# Nanobody substitutions against a Geomonas DUF4160 protein

The target was a DUF4160 domain-containing protein from Geomonas.

Target sequence: MPIISMFFGVIVYMFSHEEKGPSPPHVHAAYGDDYAIFSIQDGVLLEGKLPENKQILVQAWIEIHKEDLQADWCLAVSGQTPLPIKPLD

Starting nanobody, numbered sequentially along the chain: QVQLQESGGGLVQAGGSLRLSCKASGIISSIDAITWYRQAPGKERELVALIDTNGYTNTVDSVKGRFTISRDNVQNTVYLEMNNLKPEDTAVYYCNAHDPREMKSYWGQGTQVTVSS

In silico complex, binder last:
Amino acid sequence: MPIISMFFGVIVYMFSHEEKGPSPPHVHAAYGDDYAIFSIQDGVLLEGKLPENKQILVQAWIEIHKEDLQADWCLAVSGQTPLPIKPLD
Amino acid sequence: QVQLQESGGGLVQAGGSLRLSCKASGIISSIDAITWYRQAPGKERELVALIDTNGYTNTVDSVKGRFTISRDNVQNTVYLEMNNLKPEDTAVYYCNAHDPREMKSYWGQGTQVTVSS
């Protein structure tokens, strides 16, 4: 599973293929021992948690790069490797 | 069920070099990334560098150009090459294995790096 970005100690992942049932387009984020899943469409926290300040950063990053994230999601569901996306700076 | 062992720390003068090793053992098939963190006294643990299973690498800006992360898949070992070391690099360095599907990670015991001026 590729890492697609890293910023302010947060690591963002996207799974490149899924055999499970339907799910909204999403990314995984990790900060230390904290893990969370965010919707690409609206940035909503779907599962898990991050520290509040890190969650805000991930949600802002998702909004900024939504089109690139949607394109990466299309790659991932077709079994291809998502491309890295510019980190939040 | 992953076990990580760091090695290679020590005392070095500013401008010097060290190579840290992180050897992984156990059930590593679900691990997507190996990451180096460091923790200086009185500070929070901070991310330094990462390498994933596809060979993607990244380092934080404060060490970019000085630290390089690499992997030896035969020995299941990740290396952090640290060059042009500065006193502010002094910390305990930890490796971490991320398992994002299980939403958990595994930590090594840490190795001390001390950079004297």
């Amino acid at each position: 599973m590729p890492i697609i970005s890293m910023f302010f100690g947060v690591i963002v992942y996207m799974f490149s293929h899924e055999e499970k049932g339907p799910s909204p387009p999403h990314v995984h984020a990790a900060y230390g021992d904290d893990y969370a899943i965010f919707s690409i469409q609206d940035g909503v926290l779907l599962e898990g948690k991050l520290p509040e300040n890190k969650q805000i950063l991930v949600q802002a990053w998702i909004e900024i790069h939504k089109e690139d994230l949607q394109a990466d999601w299309c790659l991932a569901v077709s079994g291809q490797t998502p491309l890295p996306i510019k980190p939040l700076d | 069920q992953v076990q990580l062992q760091e090695s290679g720390g020590g005392l070095v003068q500013a401008g010097g070099s060290l190579r840290l090793s992180c050897k992984a053992s156990g059930i590593i098939s679900s691990i997507d990334a190996i990451t180096w963190y460091r923790q200086a006294p009185g500070k929070e643990r901070e991310l330094v560098a990462l390498i994933d299973t596809n060979g993607y690498t990244n380092t934080v800006d404060s060490v970019k150009g000085r630290f390089t992360i690499s992997r030896d898949n035969v020995q299941n070992t990740v290396y952090l090459e640290m060059n042009n070391l500065k006193p502010e690099d002094t910390a305990v360095y930890y490796c971490n294995a991320h398992d994002p599907r299980e939403m958990k990670s595994y930590w090594g015991q840490g190795t001390q790096v001390t950079v004297s001026s």

All structures and binding effects here were computed, and none was tested experimentally.

## L50G

Applied to CDR2 of the starting nanobody, L50G was predicted to benefit binding. Leucine had rested against target I3, M6 and I11, whereas glycine only grazed M6. Binder H98 moved from target I11 to A30, and binder W107 reached target G32. Removing the leucine may have let the nanobody settle more favorably. This mutant became the incumbent, the best design so far.

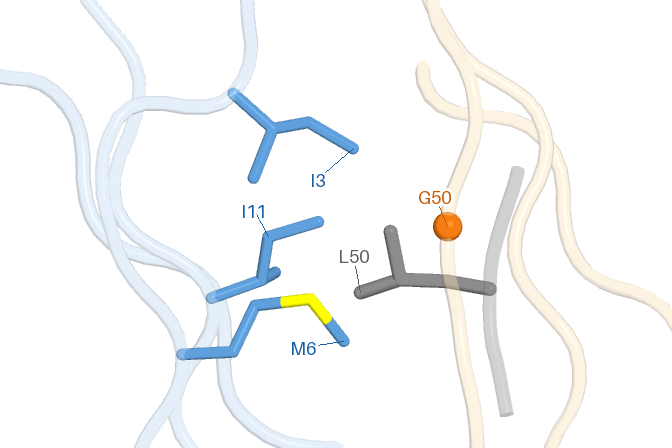
L50G beside target I3, M6 and I11, with the old side chain gray, the new one orange and target residues blue. In every panel, a dashed line is a polar contact in that particular model; the description keeps to bonds found in a majority of the models.

## D32Q

For D32Q in CDR1, predicted binding was about level with the incumbent's. Aspartate had touched target M1. The longer glutamine hydrogen-bonded to the backbone of M1 and I3 and leaned on P2 and I3. These additions brought no clear advantage, and aspartate stayed.

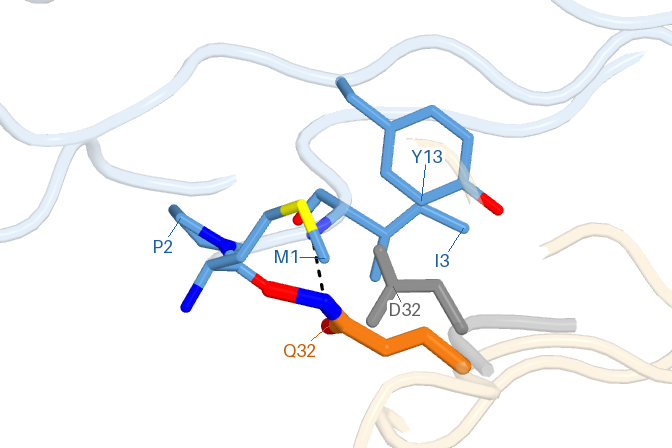
D32Q in superposed poses, with target M1, P2, I3 and Y13.

## Y56Q

Swapping in Y56Q in CDR2 left an about equally good binder in the model. The tyrosine had lain against target I3 and P84, while glutamine only brushed M6 and P87. The aromatic contact therefore seemed dispensable, but with no gain, tyrosine was retained.

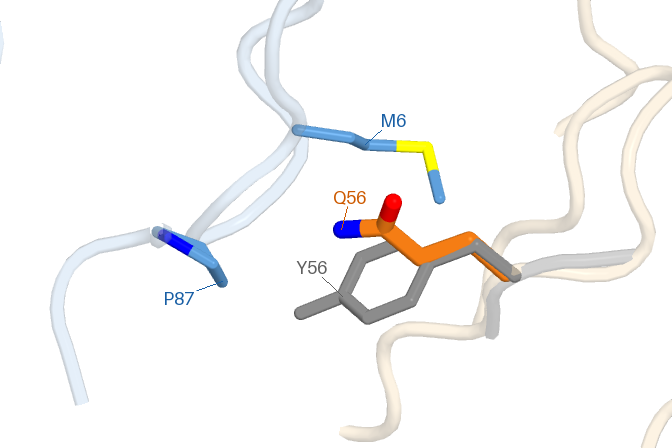
Y56Q in superposed poses, with target M6 and P87.

## P100I

Placed in CDR3, P100I was predicted to be neutral for binding. Proline had contacted target M1 and F15. Isoleucine kept M1 and exchanged F15 for Y13, H28 and Y35, aromatic residues on the target's strands. Binder A33, L47 and M103 gained target Y13, I11 and I37, respectively, while binder H98 lost A30. Despite the broader packing, the incumbent stood.

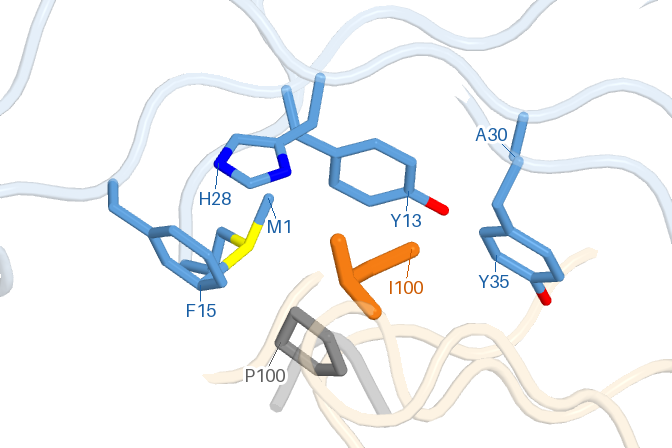
P100I among target M1, Y13, F15, H28 and Y35.

## D52N

With D52N in CDR2, predicted binding fell far below the incumbent's. Aspartate had lightly touched target M1, P2 and I3, and the mutant could not be placed reliably. Since asparagine is similar in size, the carboxylate itself may have mattered, though such light contacts did not explain the loss. Aspartate was kept.

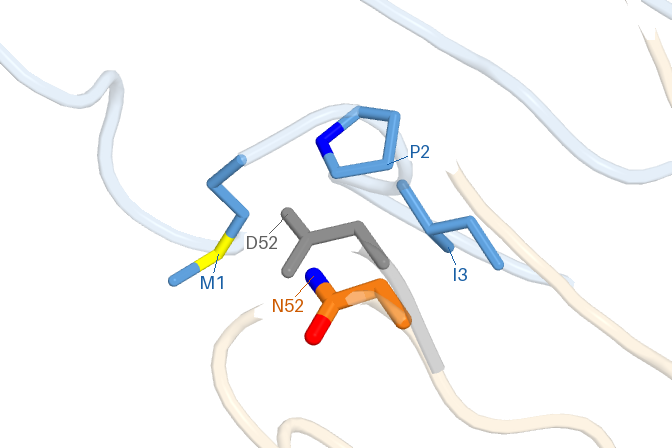
D52N near target M1, P2 and I3.

## A33M

Introducing A33M in CDR1 gave a weaker predicted binder. Alanine had sat against target I3, and with methionine the binding arrangement became uncertain. The longer side chain plausibly lacked room, and it was discarded.

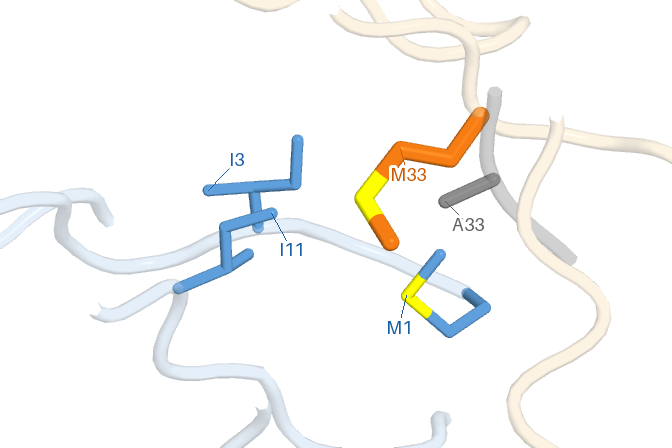
A33M near target M1, I3 and I11.

## G50N

In the incumbent's CDR2, G50N was expected to be neutral for binding. Asparagine made fuller contact with target M6, which glycine had only skimmed. The position evidently tolerated a modest polar side chain, but glycine remained.

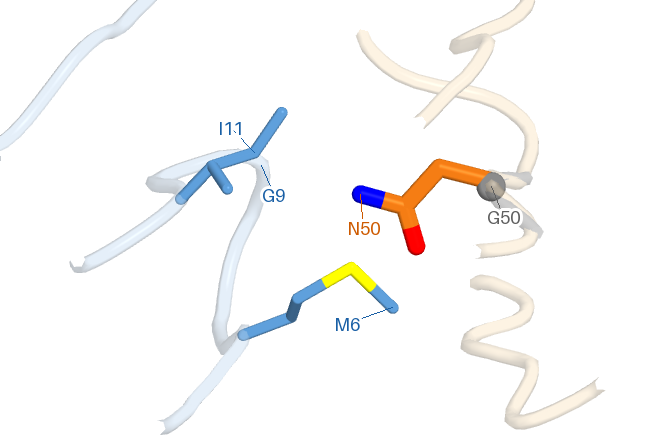
G50N in superposed poses, with target M6, G9 and I11.

## T35A

For T35A in CDR1, modeled binding was weakened relative to the incumbent. Both threonine and alanine made only glancing contact with target I11, so the contacts did not explain the drop. Threonine, which may have supported the nanobody's own structure, stayed.

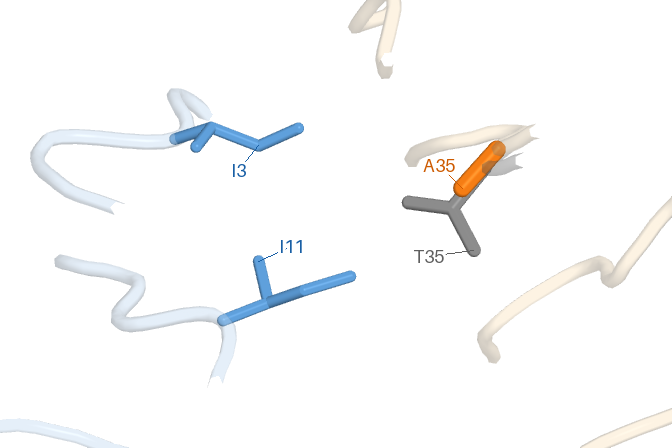
T35A beside target I3 and I11.

## A33W

Swapping in A33W in CDR1 was predicted to leave a weaker binder. Where alanine had fitted against target I3, tryptophan yielded no dependable model of the complex. Together with methionine, this suggested a space too tight for bulk. Alanine was retained.

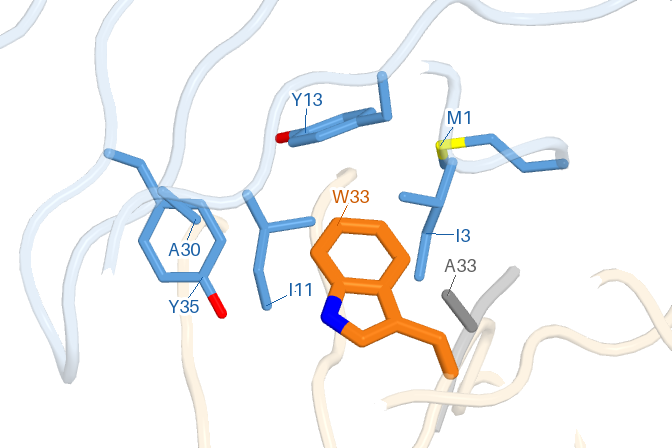
A33W near target M1, I3, I11 and Y13.

## D52F

Applied to CDR2, D52F was predicted to be highly detrimental to binding. A hydrophobic ring replaced the small, charged group beside target M1, P2 and I3, and the docking became unreliable. Like asparagine, phenylalanine lacked the carboxylate, and it added bulk as well. It was rejected.

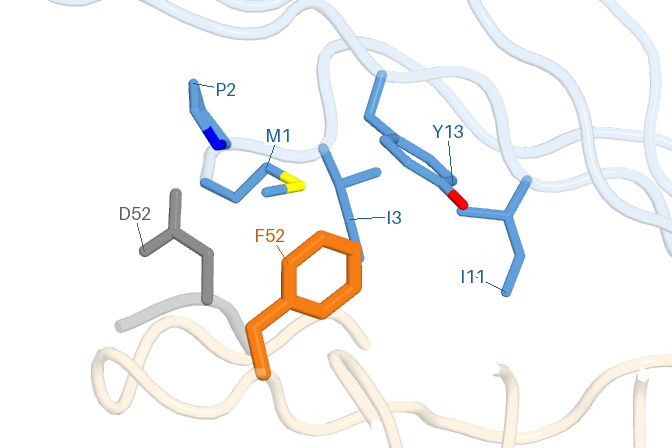
D52F near target M1, P2, I3, I11 and Y13.

## D52Y

With D52Y, computed binding was far weaker than the incumbent's. Aspartate's light contact with the target's first residues again gave way to an uncertain placement. Neither an amide nor a ring, with or without a hydroxyl, could stand in at this CDR2 position, pointing to a need for the short acidic side chain. D52 stayed.

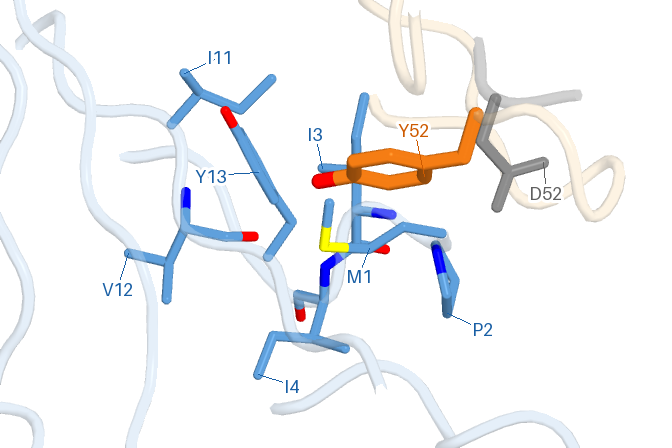
D52Y laid onto the incumbent's pose, with target M1, P2, I3, I11 and Y13.

## P100V

Introducing P100V in CDR3 produced a stronger predicted binder. Valine kept proline's contact with target M1, gave up F15 and reached Y13, H28 and Y35. Binder A33, L47 and M103 picked up target Y13, I11 and I37, and binder H98 lost A30. Isoleucine had made the same changes without benefit, so the contacts did not separate them; the smaller valine perhaps fitted with less strain. This mutant became the incumbent.

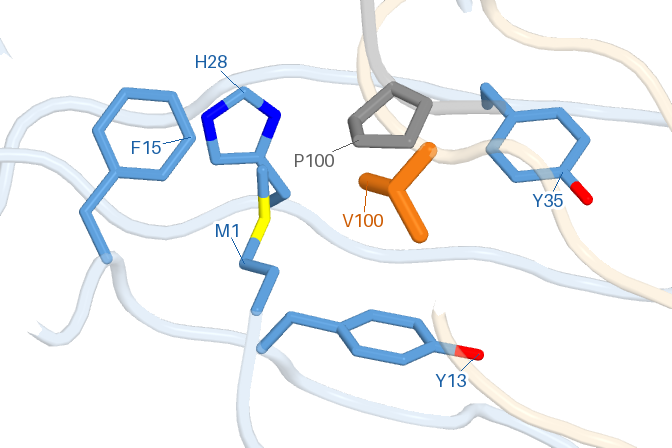
P100V among target M1, Y13, F15, H28 and Y35.

## M103I

In the new incumbent, M103I was predicted to harm binding severely. The CDR3 methionine had stretched across target Y35, I37 and E47, but isoleucine reached only Y35. Binder S105 also lost its hydrogen bonds to target Y35 and the G32 backbone, gaining one to D33. A long, flexible chain appeared to suit this surface better than a branched one, and methionine was kept.

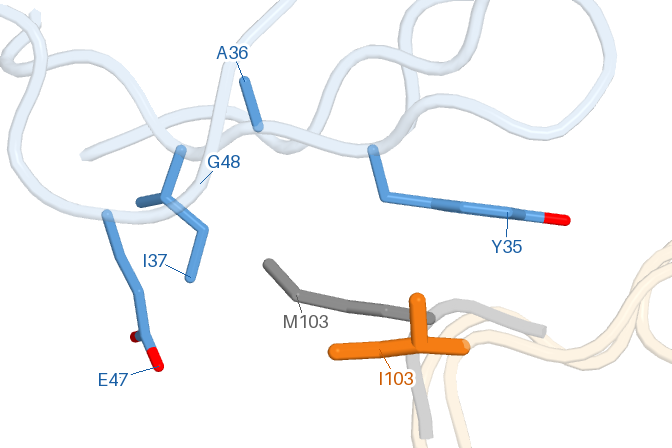
M103I beside target Y35, A36, I37, E47 and G48.

## N96F

For N96F in CDR3, predicted binding dropped below the incumbent's. Asparagine had grazed target G32, and phenylalanine found no lasting partner. Binder M103 lost target I37 and E47, while binder W107 shifted from target G32 to D33. The ring may have displaced CDR3, and it was not carried forward.

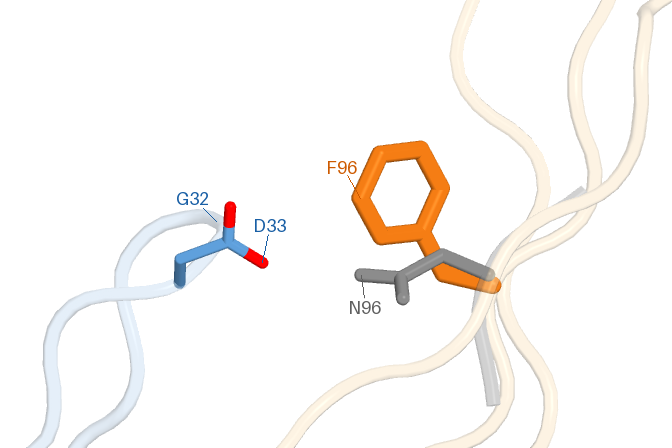
N96F near target G32 and D33.

## S105M

Swapping in S105M in CDR3 left a weaker binder in the model. Serine had touched target D33 and hydrogen-bonded to Y35 and the G32 backbone. Methionine contacted the same residues without those bonds, and binder W107 lost target G32. The hydroxyl seemed more valuable here than nonpolar surface, so serine stayed.

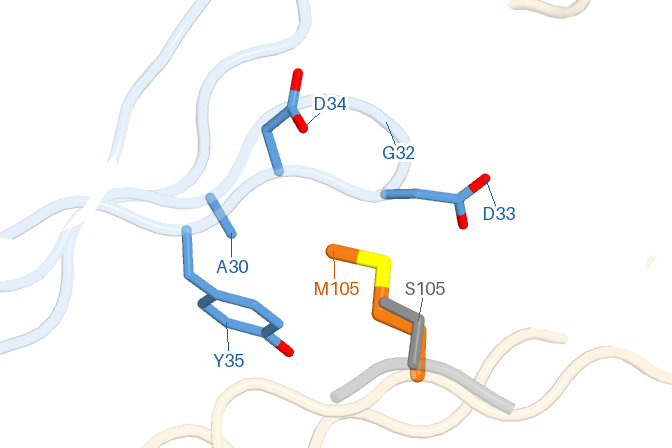
S105M beside target G32, D33 and Y35.

## D32N

Applied to CDR1, D32N was expected to be detrimental to binding. In this incumbent, aspartate lay against target M1 and hydrogen-bonded to its backbone. Asparagine scarcely reached M1, and binder M103 lost target I37. Because the uncharged glutamine had been tolerated earlier while bonding to that backbone, lost contact was a likelier cause than lost charge. Aspartate was retained.

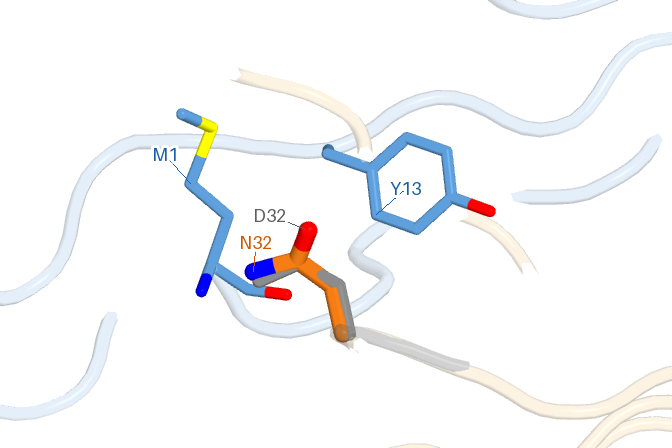
D32N near target M1 and Y13.

## A33S

With A33S in CDR1, predicted binding improved relative to the incumbent. Serine preserved alanine's contacts with target I3 and Y13 and added a hydrogen bond to Y13. Unlike methionine or tryptophan, it apparently fitted the space while giving the tyrosine a polar partner. This mutant became the incumbent.

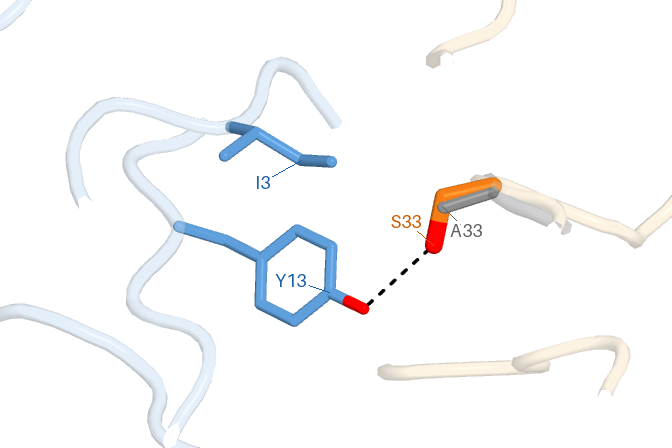
A33S beside target I3 and Y13.

## G50T

Introducing G50T in CDR2 made a stronger predicted binder. Glycine had brushed target M6, whereas threonine rested against I11. Binder D32 and V100 gained target F15, and binder Y37 gained target G32. In exchange, binder D32 lost its hydrogen bond to M1, binder S33 lost I3, and binder H98 lost I11. Compact threonine may have reached I11 without leucine's bulk, although the surrounding shifts could also have contributed. This mutant became the incumbent.

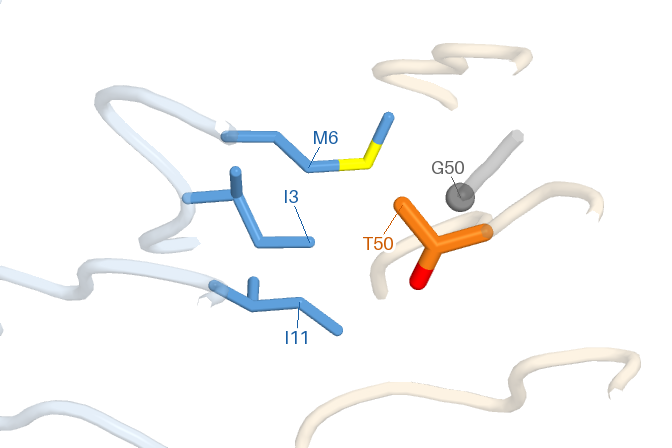
G50T beside target I3, M6 and I11.

## R101P

Placed in CDR3, R101P was predicted to be neutral for binding. Both arginine and proline contacted target F15, suggesting that the positive charge was unnecessary. Binder H98 regained target I11, while binder D32, Y37 and V100 lost target F15, G32 and Y35, respectively. The incumbent was unchanged.

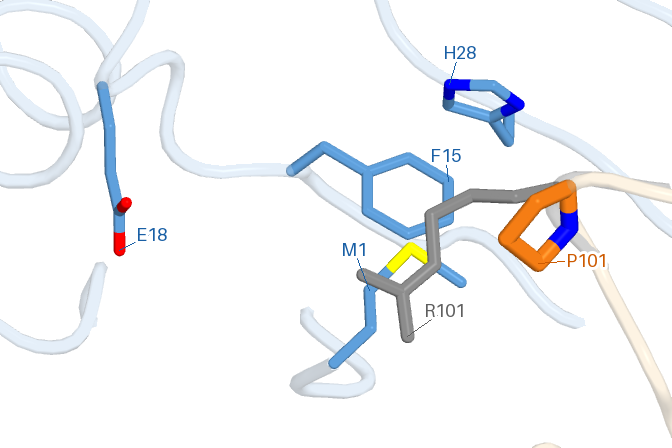
R101P near target M1, F15, E18 and H28.

## The resulting design

The best design carried A33S, L50T (by way of glycine) and P100V. It was predicted to bind far better than the starting nanobody, with a confidently modeled interface.

Final sequence: QVQLQESGGGLVQAGGSLRLSCKASGIISSIDSITWYRQAPGKERELVATIDTNGYTNTVDSVKGRFTISRDNVQNTVYLEMNNLKPEDTAVYYCNAHDVREMKSYWGQGTQVTVSS

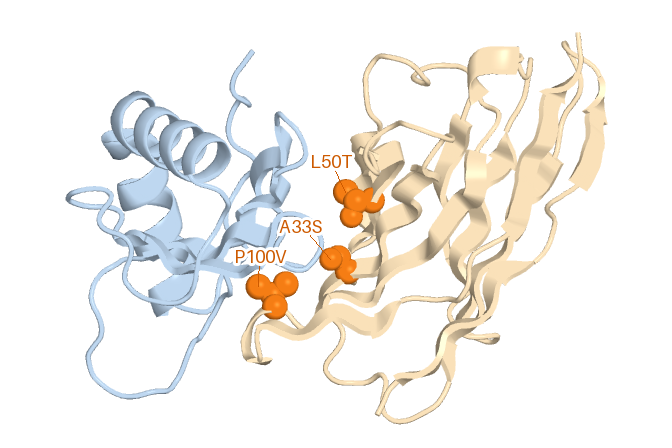
The final complex, with the target pale blue, the binder pale orange and side chains that differ from the start as orange spheres.

## What the predictions favored

Along the target's strands, the predictions favored compact side chains: serine at binder position 33 to hydrogen-bond with Y13, threonine at 50 against I11, and valine at 100 among Y13, F15, H28 and Y35. Binder T35 and L47 also met I11, and replacing T35 with alanine was unfavorable.

At the target's N-terminus, the models strongly preferred binder D52, which in the final complex hydrogen-bonded to the I3 backbone. In CDR3, they favored the long methionine at 103, spanning target Y35, I37 and E47, and a small hydroxyl side chain at 105, bonding to target G32, D33 and Y35. The framework supported that loop contact, with binder R45 forming a salt bridge and binder W107 a hydrogen bond to target D33.

The changes to avoid, according to the predictions, were bulky residues at binder positions 33 and 96, leucine at 50, asparagine at 32, isoleucine at 103, methionine at 105 and, especially, replacement of D52. Positions 56 and 101 each tolerated the one substitution tried. Additional contacts alone did not ensure better predicted binding; side-chain size and well-placed hydrogen bonds appeared to matter more.